Researcher: A glutamate on a helix sits among the residues facing our antibody Fv. The target is the SCP2 sterol-binding domain-containing protein from Rhodococcus erythropolis.

Target sequence: MRNALSNSAPPAVIEFTIDGSTAVATVDRHNSAITPGRAQGEVNASIVTDSATLAAIVAGRVDLGGALESGQLRASGDDWVLLSLASALSQVAH

Starting design: VH: EVKLDETGGGLVQPGRPMKLSCVASGFTFNLKFINWVRQSPEKGLEWVAQILNPPNSSETYYSDSVKGRFTISRDDSKSSVYLQMNNLRVEDMGIYYCTGNDDYLVYWGQGTSVTVSS VL: DVVMTQTPLSLPVSLGDQASISCRSSQSLLLGKGDNFLRWYLQKPGQSPKVLIYKASNRASGVPDRFSGSGSGTDFTLKISRVEAEDLGVYFCSQSFQQPATFGGGTKLEIK

Predicted starting complex, target first:
């Protein structure tokens, strides 16, 4: 995730909704922060899924692309942010 | 075998309401996101609305062209999804399909025709 | 929204010809490990669309091997090596990688 951001780019703001509960991740090259609740402004990406799907992704049983195509996860936003997130989730599964 | 069956279409005057139904079988309906997609000669295939599964609080999403006029809902005990269409416009006419994913495939019903004419 | 552009809009052919249909997306559909999240559908007359190809190049079960998909990123092609009468209808490309799902305008494959 961090490696996808340039030194001069603003932080990526990602809204996650898991089982109906929302949190916002703010990620830049050196830092990440997670705050509960909905984003106050515009977001770079929005991810909606359930905890069972997320667990399957983290365990490596399903990748992000598979979850999207099977209708288990909804994603929208900037393509570079979504690509960076896919890479980060793949690293966690290992 | 996955089956989706749309009903409720027909002829309606502009400004009037109509309710479509979709009954599903052959997959785990209560775990699926369900969509309505419409087809017209002028605009082709257009996504209309989506309802998420109950673990995602059955959240709903709408295209800008129908937001505020259409409501998607689901009844998982009947394996059914509904589309309440209010204040119908001529631009809304077409064949309406419900769709659901299973793995990498997308299943479509046979469609139900909506004609909006004075 | 991801815009999907298909060409040609109409493709008249003789039986046995090769046919080629192009689809272009306004954003890349390539994710992660090189998977391209594009589907091709065929809608035969009087029927609903059915998936022919998923992930740009994988044939759905029961689809004959004369159908092949190729391409990556934003440019995709569907080829039919020898057109048969049952192949007639309208072909659509589609993405649902980024919501909302969007569709190409369609290509009508018809006999000359």
């Amino acid at each position: 995730m961090r490696n996808a951001l340039s030194n001069s780019a603003p932080p990526a703001v990602i809204e996650f909704t898991i089982d109906g509960s929302t949190a916002v991740a703010t990620v830049d090259r050196h830092n990440s922060a997670i705050t509960p609740g909905r984003a106050q402004g515009e977001v770079n990406a929005s991810i909606v899924t359930d905890s069972a799907t997320l667990a399957a992704i983290v365990a490596g049983r399903v990748d992000l692309g598979g979850a999207l195509e099977s209708g288990q996860l909804r994603a929208s936003g900037d393509d570079w942010v979504l690509l960076s997130l896919a890479s980060a989730l793949s690293q966690v599964a290992h | 075998e996955v089956k989706l069956d749309e009903t409720g279409g027909g002829l309606v005057q502009p400004g009037r309401p109509m309710k479509l139904s979709c009954v599903a079988s052959g997959f785990t309906f209560n775990l699926k996101f369900i969509n309505w997609v419409r087809q017209s000669p002028e605009k082709g295939l257009e996504w209309v609305a989506q309802i998420l599964n109950p673990p995602n609080s059955s959240e709903t999403y709408y295209s800008d062209s129908v937001k505020g006029r259409f409501t998607i809902s689901r009844d998982d005990s009947k394996s059914s999804v509904y589309l309440q269409m209010n204040n119908l416009r001529v631009e809304d006419m077409g064949i309406y399909y419900c769709t659901g994913n299973d793995d990498y495939l997308v299943y479509w019903g046979q469609g139900t025709s909506v004609t909006v004419s004075s | 929204d991801v815009v999907m552009t298909q060409t040609p809009l109409s493709l008249p052919v003789s039986l046995g010809d090769q046919a080629s249909i192009s689809c272009r997306s306004s954003q890349s559909l390539l994710l992660g490990k090189g998977d391209n999240f594009l589907r091709w559908y065929l809608q035969k007359p009087g029927q609903s669309p059915k998936v022919l190809i998923y992930k740009a190049s994988n044939r759905a079960s029961g689809v004959p091997d004369r159908f092949s998909g190729s391409g990556s990123g934003t440019d995709f092609t569907l080829k039919i090596s020898r057109v048969e009468a049952e192949d007639l209808g309208v072909y659509f490309c589609s993405q649902s990688f980024q919501q909302p799902a969007t569709f190409g305008g369609g290509t009508k494959l018809e006999i000359k």

Modeller: The structures and outcomes I describe are all computed, with no measurement behind them. H: and L: mark the antibody's heavy and light chains, and target residues have no prefix. Numbering runs sequentially along each chain. Each mutant is compared with the parent sequence, the best design up to that point.

Researcher: Is binding to the target enhanced by L:Arg39His?

Modeller: No, it is predicted to be diminished. The arginine, in CDR-L1, forms a salt bridge with that glutamate, Glu69, and a hydrogen bond to its backbone. With histidine, the antibody cannot be placed reliably, so there are no new contacts to explain the decline. Arginine stays.

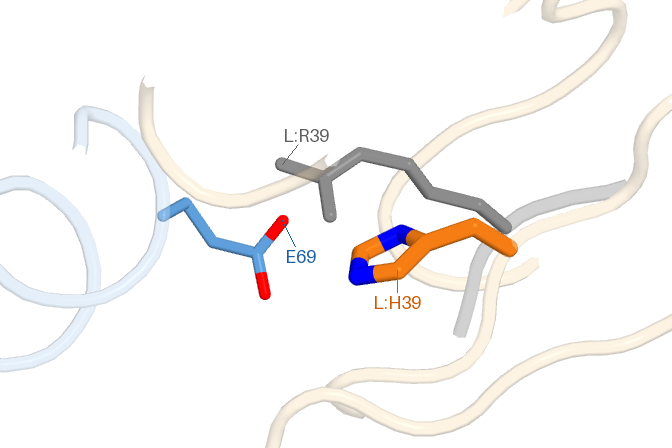
L:Arg39His beside Glu69, overlaid on the parent pose, with the old side chain gray, the new one orange and the target's residues blue. Throughout, dashed lines are the polar contacts of just the one model drawn; the text follows the consensus of the predictions, so the two can differ.

Researcher: If we introduce H:Leu52Glu, should we expect the binder to improve?

Modeller: No, expect a decline. This CDR-H2 leucine rests against Val48, and the mutant has no dependable binding pose. A charged group probably pays too much to shed its water beside a hydrophobic valine. The change is dropped.

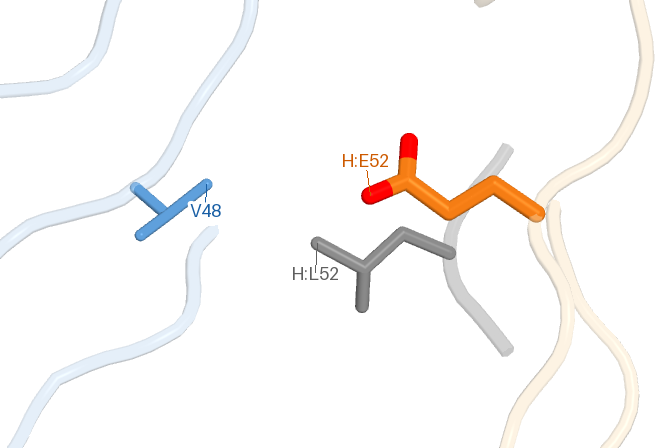
H:Leu52Glu overlaid on the parent pose, next to Val48.

Researcher: Could you say whether H:Pro55Ser is a favourable change for binding?

Modeller: It is predicted to be neutral, neither favourable nor harmful. Proline and serine both lie against Asp50 from CDR-H2, which suggests that this contact does not need the proline ring. The parent sequence is unchanged.

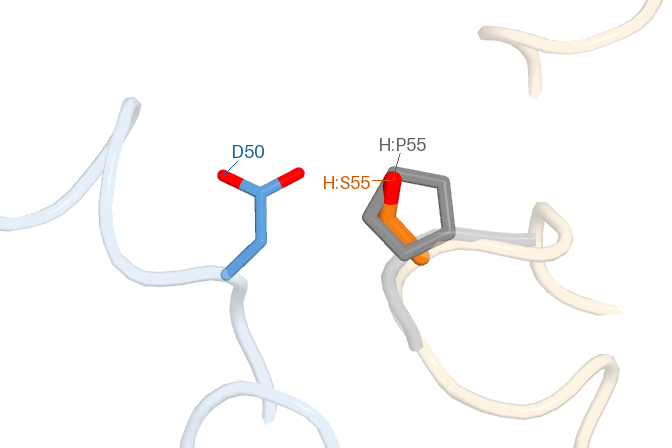
H:Pro55Ser with the target's Asp50.

Researcher: How would you categorise the effect of L:Phe37Ile?

Modeller: Affinity-enhancing, as modelled. In CDR-L1, isoleucine touches Gly65 and Glu69 just as phenylalanine does, so the differences lie elsewhere. L:Lys55 gains a salt bridge with Asp63 and contact with Glu69, while L:Phe97 trades Leu68 for Leu83. L:Leu31 leaves Leu83, and H:Asn56 stops packing against Asp50. The smaller side chain may let its neighbours settle better along the helix. This mutant becomes the parent sequence.

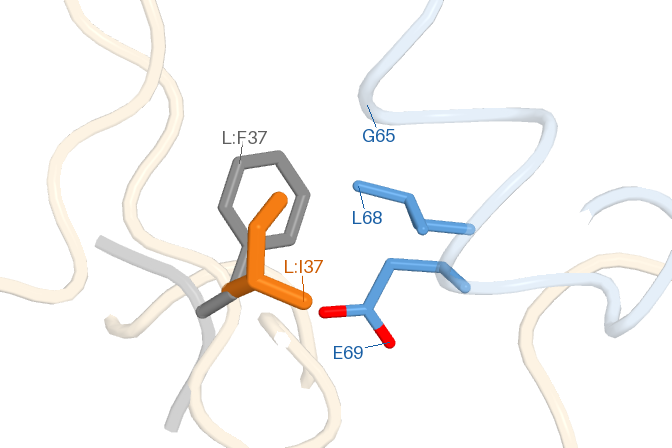
L:Phe37Ile with Gly65, Leu68 and Glu69.

Researcher: Is H:Phe33Asn expected to be affinity-enhancing or affinity-reducing?

Modeller: It is expected to be reducing. The CDR-H1 ring lies across Gly71, Gln72 and Leu73, whereas asparagine offers just a hydrogen bond to the Gly71 backbone. Among other shifts, L:Lys55 gains a backbone hydrogen bond with Glu69, and L:Arg39 loses its salt bridge. The new polar contacts seem a poor substitute for the ring's broad packing, so phenylalanine stays.

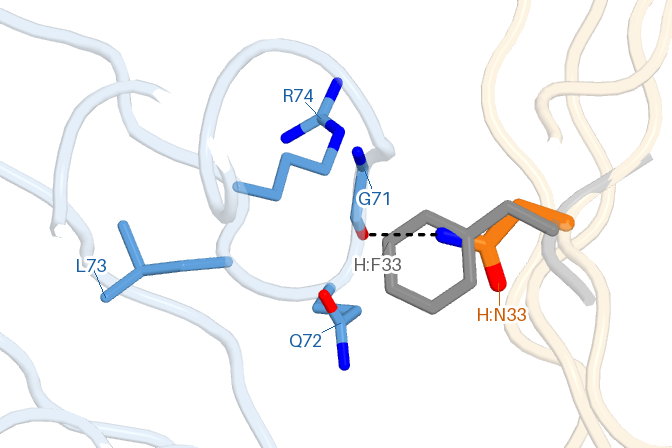
H:Phe33Asn with Gly71, Gln72, Leu73 and Arg74.

Researcher: Does L:Gln98Phe enhance binding?

Modeller: No, predicted binding is diminished. This CDR-L3 glutamine hydrogen-bonds to the backbone of Gly77 and touches Leu82. Phenylalanine keeps Leu82 and reaches Asp79, but that bond disappears. Next door, L:Gln99 loses its backbone pairing with Ala75, though it gains a hydrogen bond to Arg74. I infer that bonding along this target strand matters more than added hydrophobic surface. We keep glutamine.

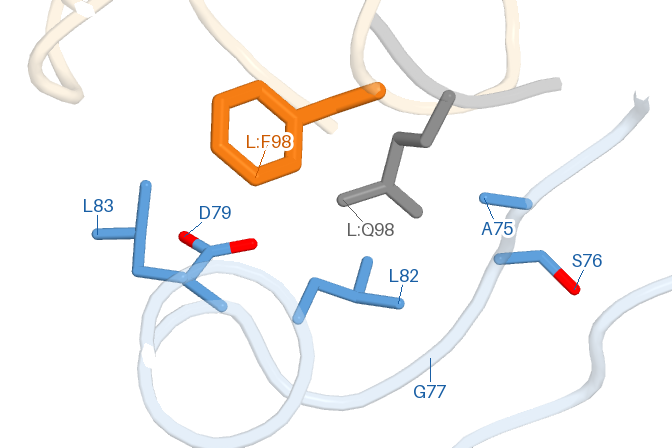
L:Gln98Phe with Ala75, Ser76, Gly77, Asp79, Leu82 and Leu83.

Researcher: Should we expect an improvement from L:Phe97Leu?

Modeller: Yes, improvement is expected. Phenylalanine at this CDR-L3 position contacts Leu82 and Leu83, and leucine keeps only Leu82. However, H:Asn53 gains a hydrogen bond to Asp50, the L:Ser28 backbone bonds to Asp79, and L:Leu31 reaches Leu82. The salt bridge from L:Lys55 to Asp63 goes, as does the contact of L:Gln98 with Leu82. Leucine may suit this hydrophobic patch while leaving the loops more room to adjust. It joins L:Phe37Ile in the parent sequence.

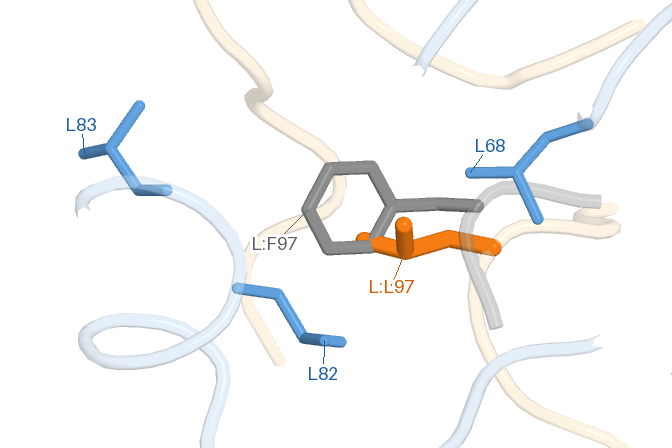
L:Phe97Leu with Leu68, Leu82 and Leu83.

Researcher: Is H:Tyr104Glu a favourable change?

Modeller: No, it is predicted to be strongly unfavourable. The CDR-H3 tyrosine only grazes Glu69. Glutamate touches Gly66 but brings its negative charge near Asp63, so repulsion is a likely cause. CDR-H1 also shifts: H:Phe33 leaves Gly71 and Leu73 for Thr49, and its backbone and that of H:Leu31 bond to Gln72. Tyrosine is retained.

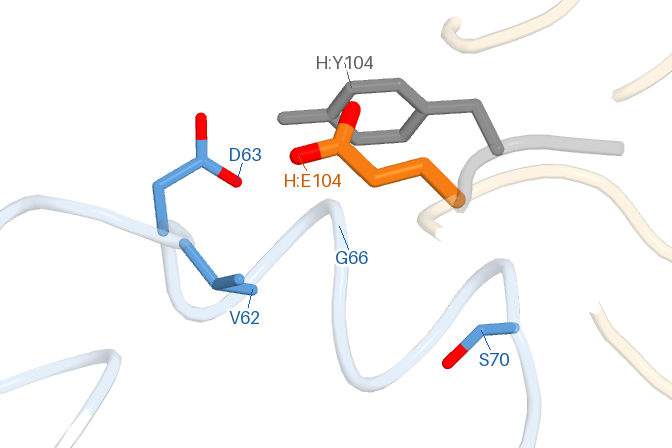
H:Tyr104Glu with Val62, Asp63, Gly66 and Ser70, the parent overlaid on the mutant's pose.

Researcher: Which category does H:Phe33Tyr fall into: enhancing, reducing or neutral?

Modeller: Sharply affinity-reducing, by prediction. Tyrosine adds only a hydroxyl to the ring that covers Gly71, Gln72 and Leu73, yet no trustworthy pose emerges. The hydroxyl may lack room or a bonding partner. Together with the asparagine result, this suggests a preference for a nonpolar ring, which the parent sequence keeps.

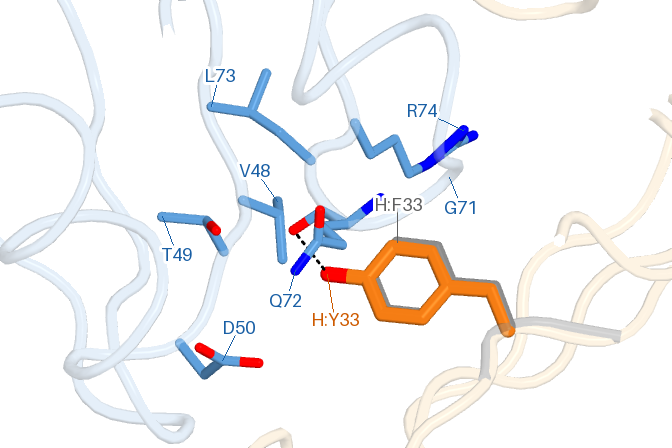
H:Phe33Tyr with Val48 to Asp50 and Gly71 to Arg74.

Researcher: Is L:Leu97Pro expected to raise or reduce affinity?

Modeller: It is expected to reduce it greatly. Leucine sits against Leu82, while the proline mutant has no clear placement on the target. Proline restricts the backbone and removes its amide hydrogen, so it may distort CDR-L3. Smaller is not always better here, and leucine stays.

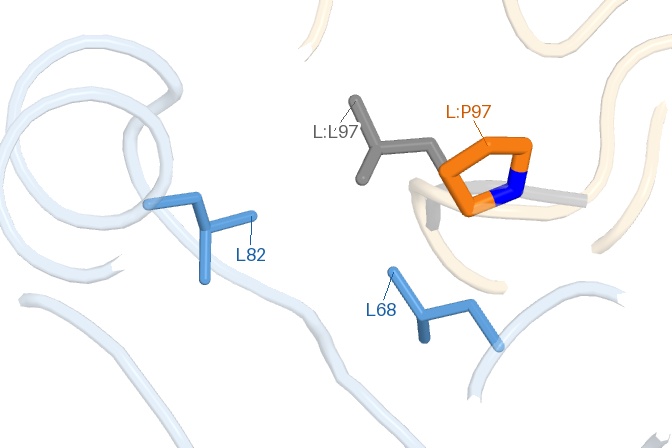
L:Leu97Pro with Leu68 and Leu82.

Researcher: Is binding enhanced in the H:Pro55Glu mutant?

Modeller: No, it is predicted to be much diminished. Proline's contact with Asp50 gives way to a carboxylate close to Asp19, and L:Ser28 loses its bond to Asp79. Since uncharged serine is tolerated in the starting design, repulsion is a likelier explanation than loss of the ring. The change is discarded.

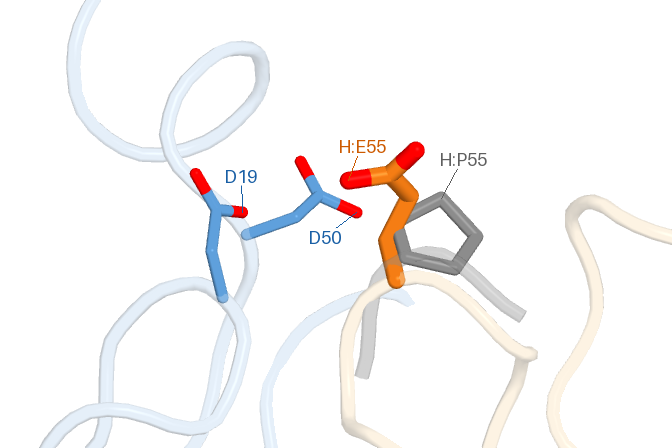
H:Pro55Glu with Asp19 and Asp50.

Researcher: If we introduce H:Asn101Gln, should the binder improve?

Modeller: No, expect a steep decline. Either amide at this CDR-H3 position hydrogen-bonds to the Glu69 backbone and lies against Ser70 and Gly71, so the contacts do not explain the result. The parent sequence keeps asparagine.

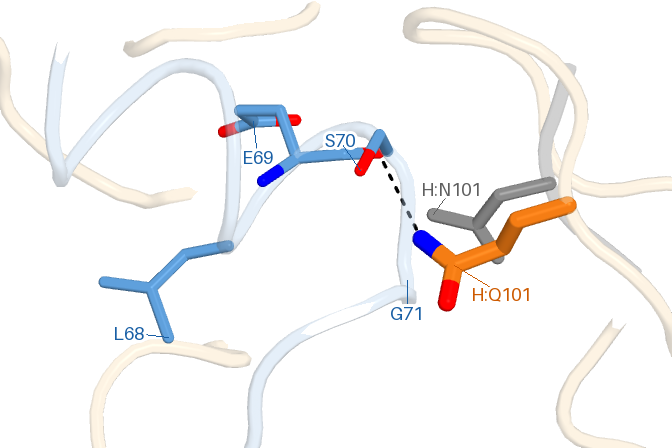
H:Asn101Gln with Leu68, Glu69, Ser70 and Gly71.

Researcher: Would you call L:Tyr54Phe favourable for binding?

Modeller: Neutral, according to the prediction. This framework residue only brushes Glu69, with or without its hydroxyl, so that group seems to contribute little. The change is not carried forward.

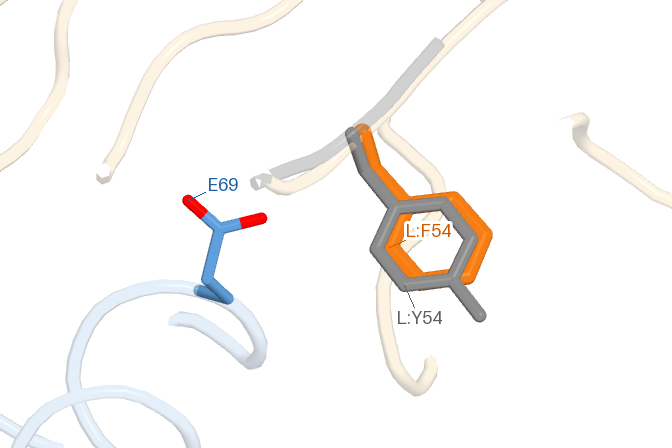
L:Tyr54Phe with the target's Glu69.

Researcher: How would you classify L:Arg39Val?

Modeller: Strongly affinity-enhancing, as computed. Valine gives up arginine's salt bridge with Glu69 and the hydrogen bond to its backbone, and simply rests against that residue. Elsewhere, the backbones of H:Leu31 and H:Phe33 bond to Gln72, H:Phe33 exchanges Gly71 and Leu73 for Thr49, and H:Pro55 leaves Asp50. Those shifts also accompany H:Tyr104Glu, so they do not guarantee a gain. A compact aliphatic residue may let Glu69 nestle against the light chain in a way that neither a long arginine nor a histidine ring allows. This mutant becomes the parent sequence.

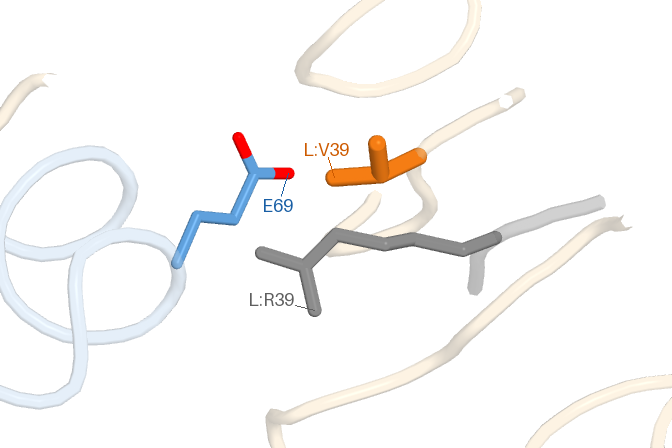
L:Arg39Val with the target's Glu69.

Researcher: Should L:Leu31Phe enhance affinity or reduce it?

Modeller: It is expected to reduce it. This CDR-L1 leucine now sits among Leu64, Leu68 and Leu85. Phenylalanine keeps Leu64 and Leu68 but swaps Leu85 for Ala86, while packing is lost between L:Gln27 and Asp79 and between L:Gln99 and Ala75. The flat ring probably fits this leucine cluster less well, so leucine remains.

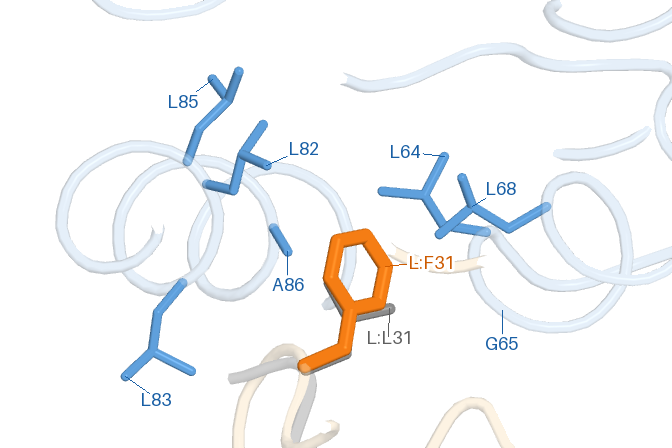
L:Leu31Phe with nearby target residues, including Leu64, Leu68, Leu85 and Ala86.

Researcher: Is binding enhanced by H:Val106Glu?

Modeller: No, modelled binding is greatly diminished. The CDR-H3 valine touches Ser70, and the mutant cannot be positioned with any certainty. A negative charge may be costly on a stretch that includes Glu69, though there are no contacts to confirm it. Valine stays.

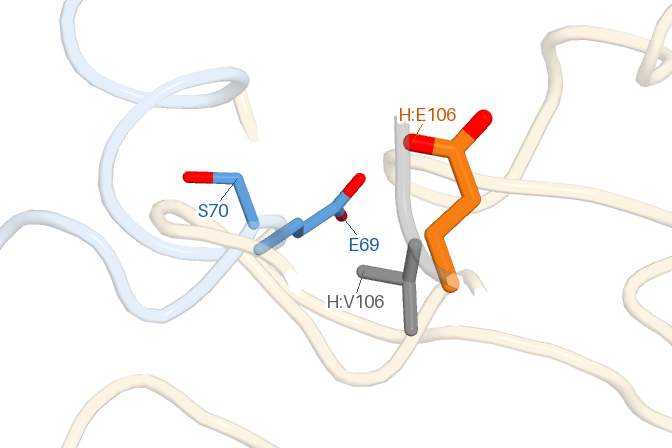
H:Val106Glu overlaid on the parent pose, with Glu69 and Ser70.

Researcher: With L:Leu30Met, should we expect a better binder?

Modeller: No, expect no meaningful difference. Both side chains hardly reach Leu83 from CDR-L1, which suggests a peripheral position. The parent sequence stands.

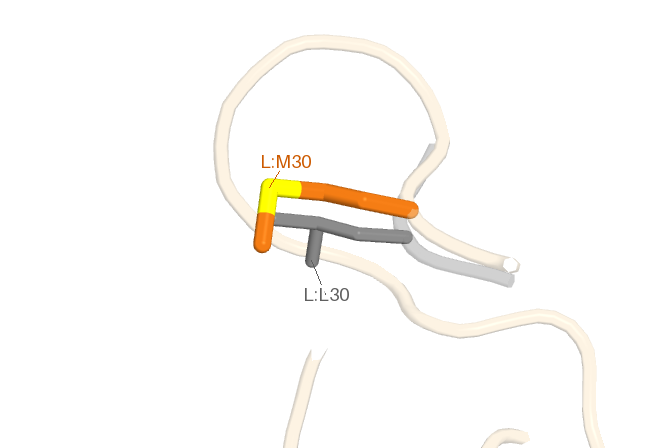
L:Leu30Met, with no target residue close enough to be drawn.

Researcher: Which design comes out best overall?

Modeller: The one carrying L:Phe37Ile, L:Phe97Leu and L:Arg39Val, which is predicted to bind far better than the starting design.

Final design: VH: EVKLDETGGGLVQPGRPMKLSCVASGFTFNLKFINWVRQSPEKGLEWVAQILNPPNSSETYYSDSVKGRFTISRDDSKSSVYLQMNNLRVEDMGIYYCTGNDDYLVYWGQGTSVTVSS VL: DVVMTQTPLSLPVSLGDQASISCRSSQSLLLGKGDNILVWYLQKPGQSPKVLIYKASNRASGVPDRFSGSGSGTDFTLKISRVEAEDLGVYFCSQSLQQPATFGGGTKLEIK

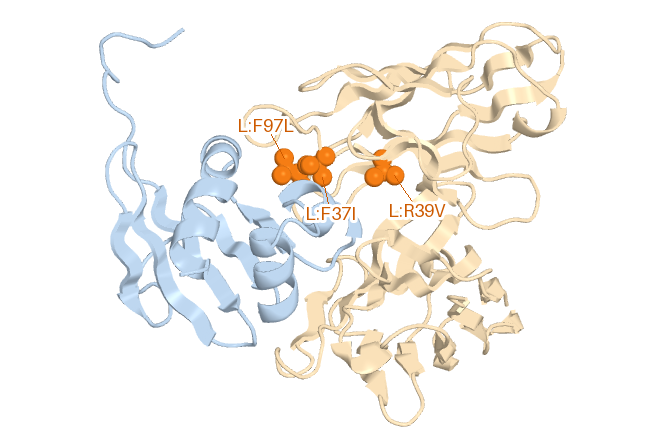
The whole final complex, with the target pale blue, the binder pale orange and the side chains that differ from the start as orange spheres.

Researcher: What does this target want from a binder?

Modeller: The predictions favour compact aliphatic side chains against its helices: L:Ile37 and L:Val39 around Glu69, L:Leu97 on Leu82, and L:Leu31 among Leu64, Leu68 and Leu85. Glu69 can do without a salt bridge, and in the final model it takes hydrogen bonds from the backbones of L:Leu38 and L:Lys55, while that lysine's side chain pairs with Asp63.

Along the strand from Arg74 to Gly77, they favour hydrogen bonding, supplied by L:Gln98 and L:Gln99. In the heavy chain, they favour keeping the nonpolar ring of H:Phe33 by Thr49 and Gln72, the short amide of H:Asn101 and the small H:Val106 at Ser70, and H:Tyr104, which ends up bonded to Thr53 and packed against Ala56 and Val62.

They disfavour glutamate at heavy-chain positions 52, 55, 104 and 106, plausibly because the site mixes hydrophobic surface with acids such as Asp19, Asp63 and Glu69. They also disfavour asparagine or tyrosine at H:33, glutamine at H:101, histidine at L:39, proline at L:97, and bulky phenylalanine at light-chain positions 31, 37, 97 and 98.